An aspartate in a loop of the target, UPF0251 protein ENM09_05515, lay at the centre of the site, flanked by aliphatic and other acidic residues. A nanobody was mutated against this site, with each mutant built on and compared with the best design so far. All structures and binding effects were computed rather than measured, and may be mistaken.

Target sequence: MPRPRICRRVGFRPNVTYFKPAGMRIIDLDESILTVDEFEAVRLKDLLGLEQEECAKKMNISQPTFHRLIISARKKIADAIINGKAIKIEGGNFRFRR

Starting nanobody, numbered sequentially along the chain: QVQLVESGGGLVQAGGSLRLSCAASGFTFSTKPMYWYRQAPGKEREWVAAISPSGDLTRYADSVKGRFTISRDNAKNTVYLQMNSLKPEDTAVYYCNVREYRGGYPPYHYWGQGTQVTVSA

This is the structural model for those sequences.
């Protein structure tokens, strides 16, 4: 039996889930898939400025897990900006907070 | 490493059909647009068709619109070109293509070895 996935808590539902460079056709764009849990990691750490321990607590994950998540998310965003890719927000292992 | 292997070419009479396949490996196939190009003897390689990563959007050169259909199967890492109503002018080596971005440098183009399509009158 596969192990159950551990849900990461997400406190903000993304409103816009697709970003693209201006002046490029969608058909010609590579896609960078930023998962919803990766999106939350960037929101907590990089937008809201919370310390990594607090981010991890809010997401109900360990600090090492949060660290891997934020590094992955940052790389995907940088790749999209530098290489002119679309960013698509979807998937991931999460549940919305309520 | 990126590998592209085209297949399905051959000799066919005008008006006939062929289906080309391109098996891809060495990259995350489902996140990248895929392309077909062709090169006739003595001519430059020309673009034929493009397909978005999801497969939802397609584009075609004017010379093949309505006759050729590009598709993809992301579970099999394969892109296809269905060629109907073939004309002698479609005779060429057909290549599939993918682009690789290298941290702000111009993208590299990867090509397969190509598959020959010959359309007799």
């Amino acid at each position: 039996m596969p192990r159950p996935r551990i849900c990461r808590r997400v406190g903000f539902r993304p409103n816009v889930t697709y970003f693209k460079p201006a002046g490029m056709r969608i058909i010609d764009l590579d896609e960078s898939i930023l998962t919803v849990d990766e999106f939350e990691a960037v929101r907590l750490k990089d937008l809201l400025g919370l310390e990594q321990e607090e981010c991890a607590k809010k997401m109900n994950i360990s600090q090492p897990t949060f660290h891997r998540l934020i590094i992955s998310a940052r790389k995907k965003i940088a790749d999209a900006i530098i290489n002119g890719k679309a960013i698509k927000i979807e998937g991931g292992n999460f549940r919305f907070r309520r | 490493q990126v590998q592209l292997v085209e297949s399905g070419g051959g000799l066919v009479q005008a008006g006939g059909s062929l289906r080309l396949s391109c098996a891809a490996s060495g990259f995350t196939f489902s996140t990248k647009p895929m392309y077909w190009y062709r090169q006739a003897p003595g001519k430059e390689r020309e673009w034929v068709a493009a397909i978005s990563p999801s497969g939802d959007l397609t584009r075609y050169a004017d010379s093949v619109k309505g006759r050729f259909t590009i598709s993809r199967d992301n579970a099999k890492n394969t892109v296809y070109l269905q060629m109907n109503s073939l004309k002698p002018e479609d005779t060429a080596v057909y290549y599939c293509n993918v682009r690789e971005y290298r941290g702000g440098y111009p993208p590299y183009h990867y090509w397969g070895q190509g598959t020959q399509v010959t359309v007799s009158a």

The site comprised the target's Ile26–Asp30 loop, the adjoining strand residues Glu31 and Ile33, helical Ile82 and Asn83, and loop residue Lys85. Initially, the nanobody's CDR1 lay along Asp28–Glu31, CDR2 mainly covered Ile26 and Ile27, and CDR3 reached Asp30 and Asn83.

The Pro33Ser mutant was assessed, and the predicted verdict was detrimental. This CDR1 proline had packed against the target's Asp28, Leu29 and Asp30, whereas the mutant could not be placed with confidence. A small polar side chain probably offered too little nonpolar surface to the loop.

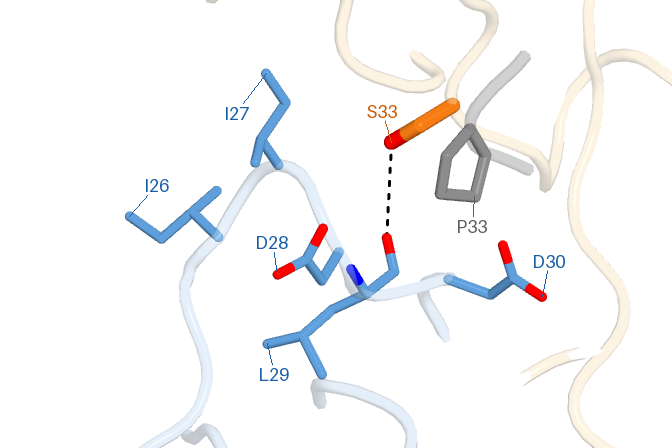
Pro33Ser beside target residues Ile26–Asp30, with the old side chain in gray, the new one in orange and the target's residues in blue. Each close-up shows one of several predicted models, with close polar atoms joined by dashes; the text follows the consensus of the predictions, so the two can differ.

Tyr35Gly + Ser52Phe was evaluated for its effect on binding, and the prediction was unfavorable. Tyr35 in CDR1 had hydrogen-bonded to the target's Asp28, and Ser52 in CDR2 had rested against Ile27. No reliable pose emerged. Removal of the tyrosine or crowding by the phenylalanine could each have been responsible.

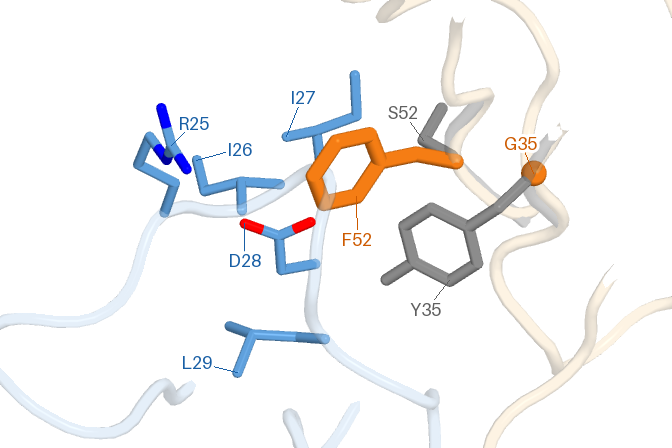
Tyr35Gly + Ser52Phe laid onto the earlier design's pose, near target residues Arg25–Leu29.

Leu57Gly + Arg99Ala weakened predicted affinity for the target. Leu57 in CDR2 had covered the target's Ile26 and Ile27, while Arg99 in CDR3 had only grazed Asp30. The mutant's placement was uncertain. It lacked both a packing side chain and a positive charge near an acidic loop, and the two effects could not be separated.

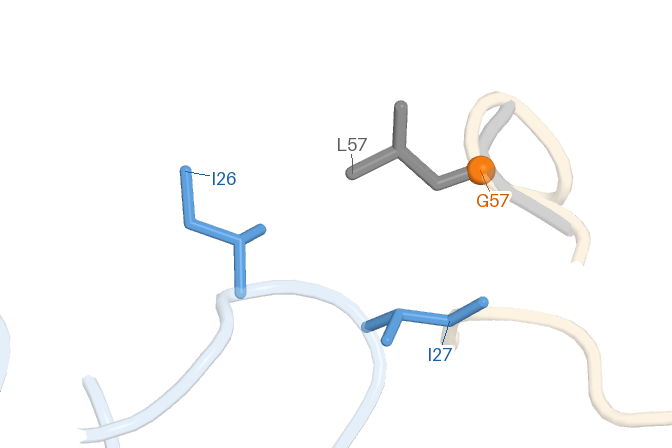
Leu57Gly next to the target's Ile26 and Ile27.

With Lys32Tyr, modelled binding came out weaker than for the best design so far. The CDR1 lysine had lain against the target's Asp30 and formed a salt bridge with it; the mutant had no dependable pose. The charge was gone, but poor accommodation of the large ring may have mattered more.

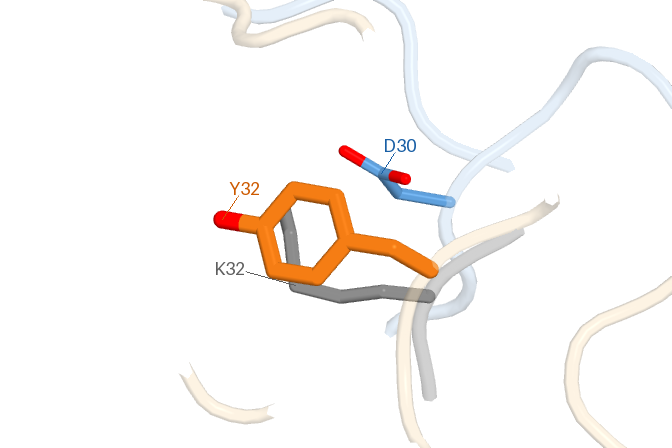
Lys32Tyr beside the target's Asp30.

The Ala50Lys mutant showed a computed loss in affinity. Ala50 in CDR2 had made marginal contact with the target's Ile27, and no convincing complex was obtained with lysine. A long, charged side chain was presumably hard to fit beside that hydrophobic residue.

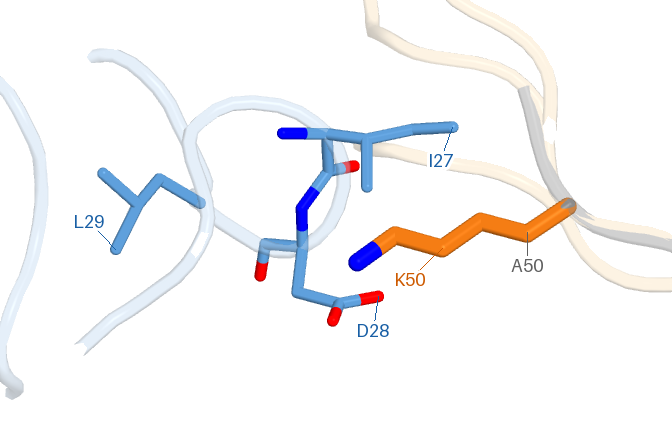
Ala50Lys laid onto the earlier design's pose, near the target's Ile27, Asp28 and Leu29.

The predicted effect of Tyr101Leu on binding was favorable. The CDR3 tyrosine had packed against the target's Asp30 and Asn83, and leucine kept both contacts while adding Lys85. The smaller aliphatic side chain may have settled more closely against the hydrocarbon portion of that lysine. The mutation was carried forward.

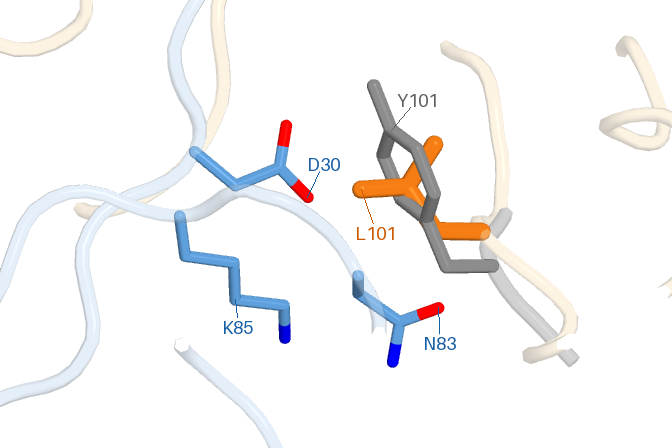
Tyr101Leu among the target's Asp30, Asn83 and Lys85.

For Pro53Val, the computed verdict was beneficial. Proline and valine at this CDR2 position both contacted the target's Glu31, and elsewhere the nanobody's Arg59 stopped packing against the target's Arg25. The contacts did not clearly explain the gain, although releasing the proline's backbone constraint may have let CDR2 adjust. Val53 was retained.

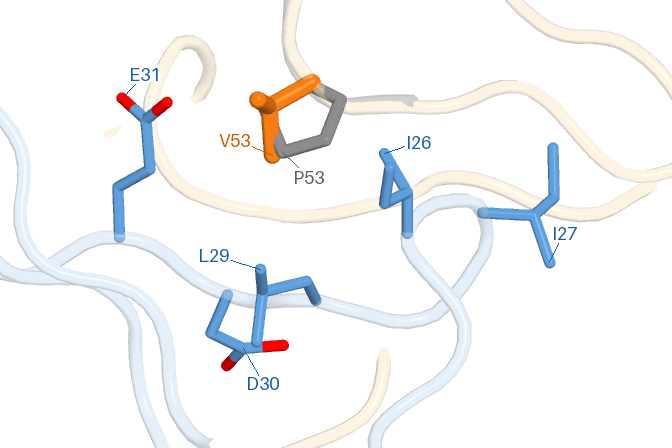
Pro53Val with the target's Glu31 and neighboring loop residues.

Arg59Asn was evaluated next, and the prediction was neutral. Arg59 in CDR2 had packed against the target's Ile27 while sitting near the like-charged Arg25. Asparagine only brushed either residue, so relief of repulsion may have been offset by lost packing. The arginine was kept.

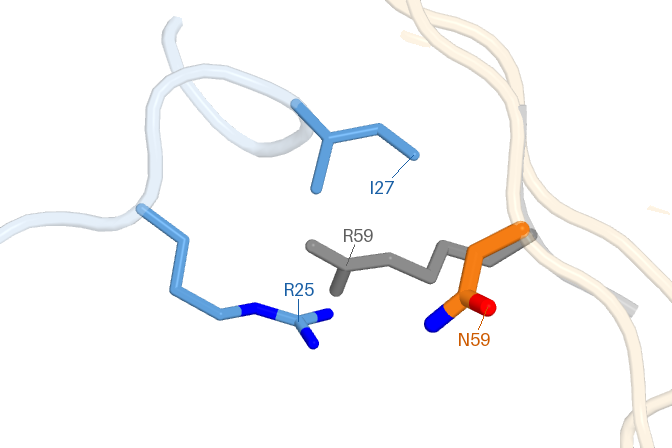
Arg59Asn near the target's Arg25 and Ile27.

Arg99Lys left predicted affinity essentially as it was. By this stage, the nanobody's Arg99 formed a salt bridge with the target's Asp30 and a hydrogen bond to the backbone of Asp28. Lysine reproduced both, suggesting that either cationic group could serve. The nanobody's Pro33 also gained contact with Ile27, but the mutation was not adopted.

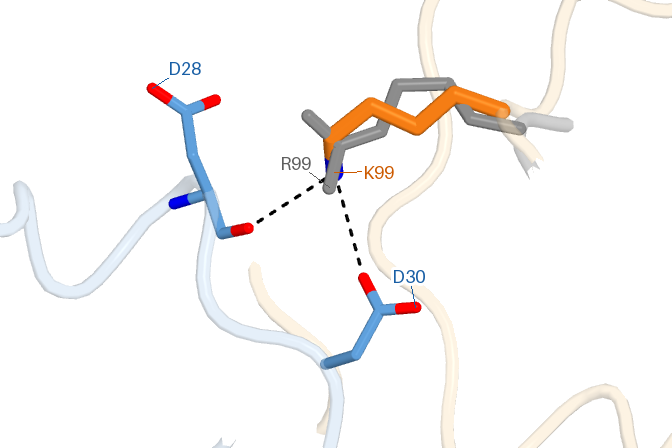
Arg99Lys beside the target's Asp28 and Asp30.

With Pro33Val + Leu57Asp, modelled binding came out stronger than for the best design so far. The nanobody's Pro33 had packed against the target's Asp28–Asp30; valine packed against Ile27–Leu29 and made a backbone hydrogen bond to Asp30. Unlike proline, valine has an amide hydrogen to donate, and unlike serine it remains nonpolar. At position 57, aspartate kept leucine's contact with the target's Ile26.

The gain came despite the loss of the hydrogen bond from the nanobody's Tyr35 to Asp28, and of packing by its Ser52 on Ile27 and its Leu101 on Asp30. Neither mutation was tested alone, so neither could be given the credit. Both were carried forward.

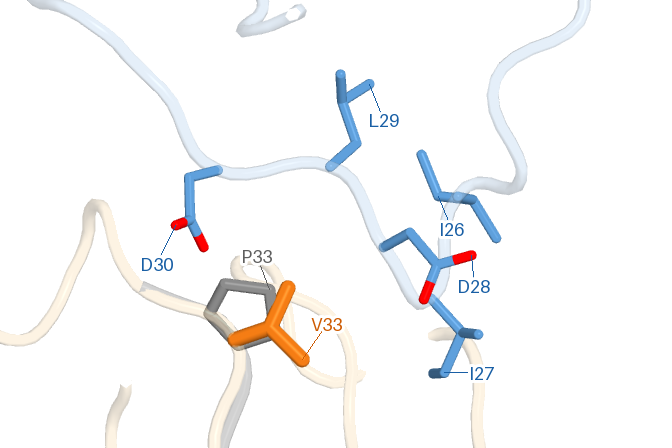
Pro33Val against target residues Ile26–Asp30.

The Lys32Asn + Ser52Asn mutant showed a large computed loss in affinity. The nanobody's Lys32 had paired with the target's Asp30, though close to the positive Lys85, and Ser52 now rested on Ile26. No trustworthy pose was found. Asparagine may have suited position 32 poorly or been too large at position 52, but the pairing left this unresolved.

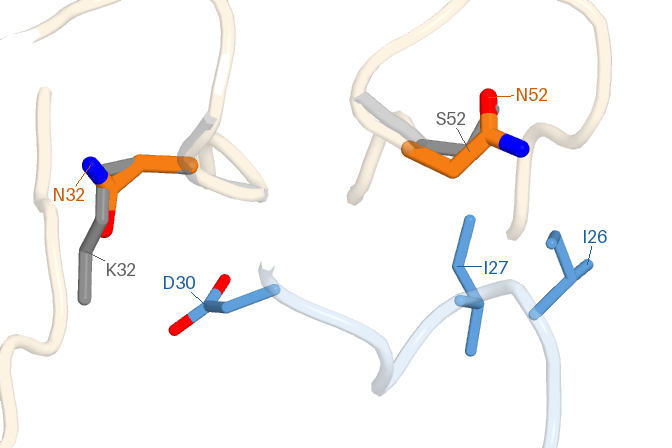
Lys32Asn + Ser52Asn laid onto the earlier design's pose, near the target's Ile26, Ile27 and Asp30.

The predicted effect of Lys32His on binding was negligible. Histidine made only faint contact with the target's Asp30, giving up both the salt bridge and the like-charge approach to Lys85. These changes may have cancelled, and the nanobody's Arg99 was still available to counter the aspartate. The lysine's salt bridge thus appeared dispensable, although Lys32 was kept.

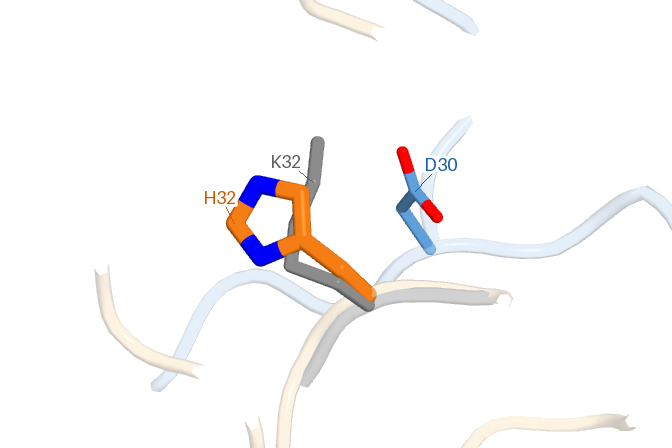
Lys32His next to the target's Asp30.

For Ile51Gly, the computed verdict was inconsequential. Ile51 in CDR2 had scarcely reached the target's Ile27, and glycine made no persistent contact. This side chain seemed to contribute little to the interface, and the mutation was not taken further.

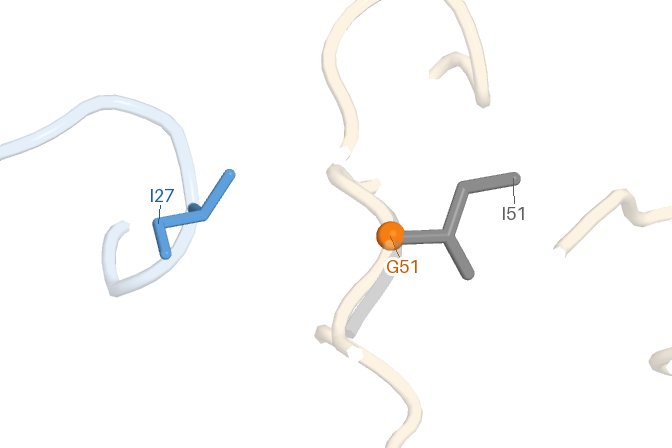
Ile51Gly near the target's Ile27.

Gly103Asn was evaluated, and the prediction for binding was unfavorable. The CDR3 glycine had formed a backbone hydrogen bond with the target's Asn83. Asparagine preserved it and added packing against Ile82, so the contacts did not account for the loss. The loop may have favored a conformation most accessible to glycine.

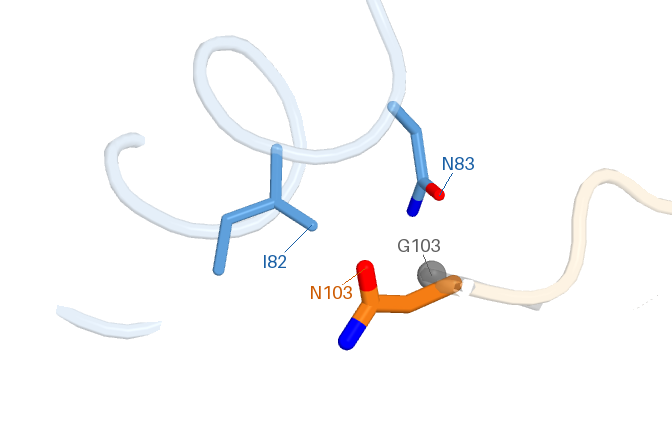
Gly103Asn beside the target's Ile82 and Asn83.

Thr31Asp + Gly103His greatly weakened predicted affinity. Thr31 in CDR1 had made a backbone-to-backbone hydrogen bond with the target's Glu31 and packed against Glu31 and Ile33, while Gly103 had bonded to Asn83. The mutant could not be positioned reliably. Aspartate would bring a negative charge toward Glu31, and histidine would again cost the loop its glycine; either or both may have contributed.

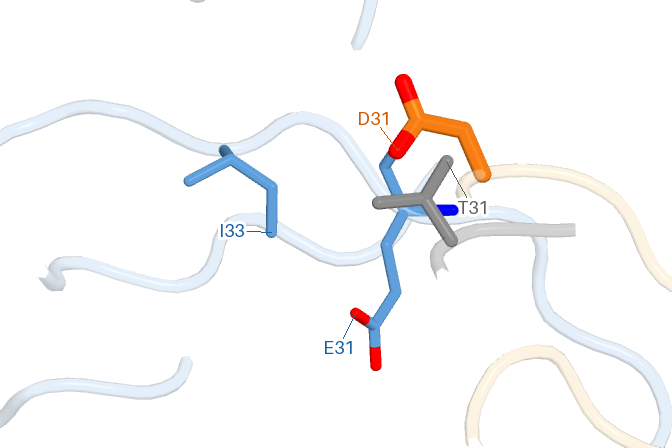
Thr31Asp near the target's Glu31 and Ile33.

With Val33Phe, modelled binding came out far weaker than for the best design so far. The nanobody's Val33 had packed against the target's Ile27–Leu29 and hydrogen-bonded through the backbone to Asp30. No credible pose remained with phenylalanine, whose ring was probably too large for a space that accepted proline and valine.

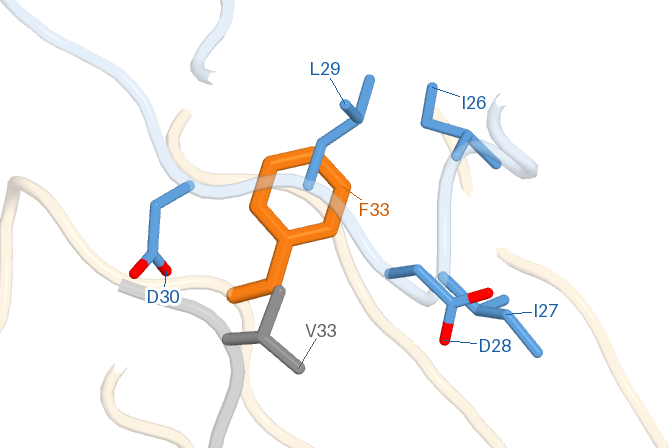
Val33Phe against target residues Ile26–Asp30.

The best design overall carried Pro33Val + Pro53Val + Leu57Asp + Tyr101Leu. Its predicted binding was far better than that of the starting nanobody, although its interface was modelled with only moderate confidence.

Final sequence: QVQLVESGGGLVQAGGSLRLSCAASGFTFSTKVMYWYRQAPGKEREWVAAISVSGDDTRYADSVKGRFTISRDNAKNTVYLQMNSLKPEDTAVYYCNVRELRGGYPPYHYWGQGTQVTVSA

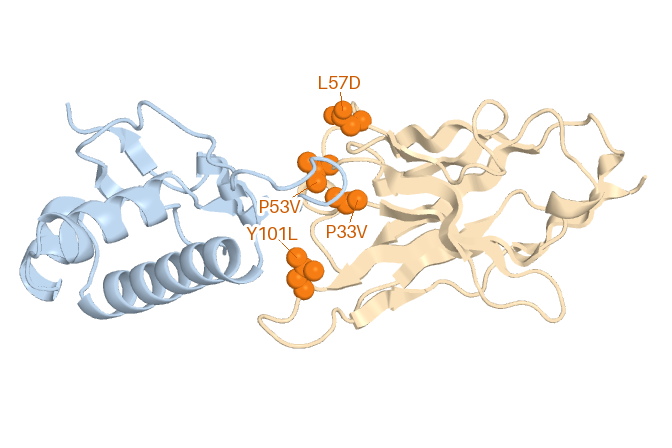
The whole final complex, with the target in pale blue, the nanobody in pale orange and side chains that differ from the start as orange spheres.

Overall, the predictions favored a binder that lay closely along the target's Ile26–Glu31 stretch, combining backbone hydrogen bonds with compact side chains. In CDR1, Thr31 paired with the backbone of the target's Glu31, and position 33 suited a small nonpolar residue such as valine. Position 32 accepted lysine or histidine. In CDR3, arginine or lysine at 99 engaged the target's Asp28 and Asp30, leucine was preferred to tyrosine at 101 beside Asn83 and Lys85, and glycine was favored at 103. In CDR2, valine outperformed proline at 53, while Ala50, Ser52, Asp57 and Arg59 lined the target's Ile26 and Ile27; positions 51 and 59 tolerated smaller residues.

The predictions argued against serine or phenylalanine at binder position 33, tyrosine at 32, lysine at 50 and asparagine at 103. Larger residues at 52, an acid at 31 and removal of the charge at 99 were also suspect, but appeared only in double mutants.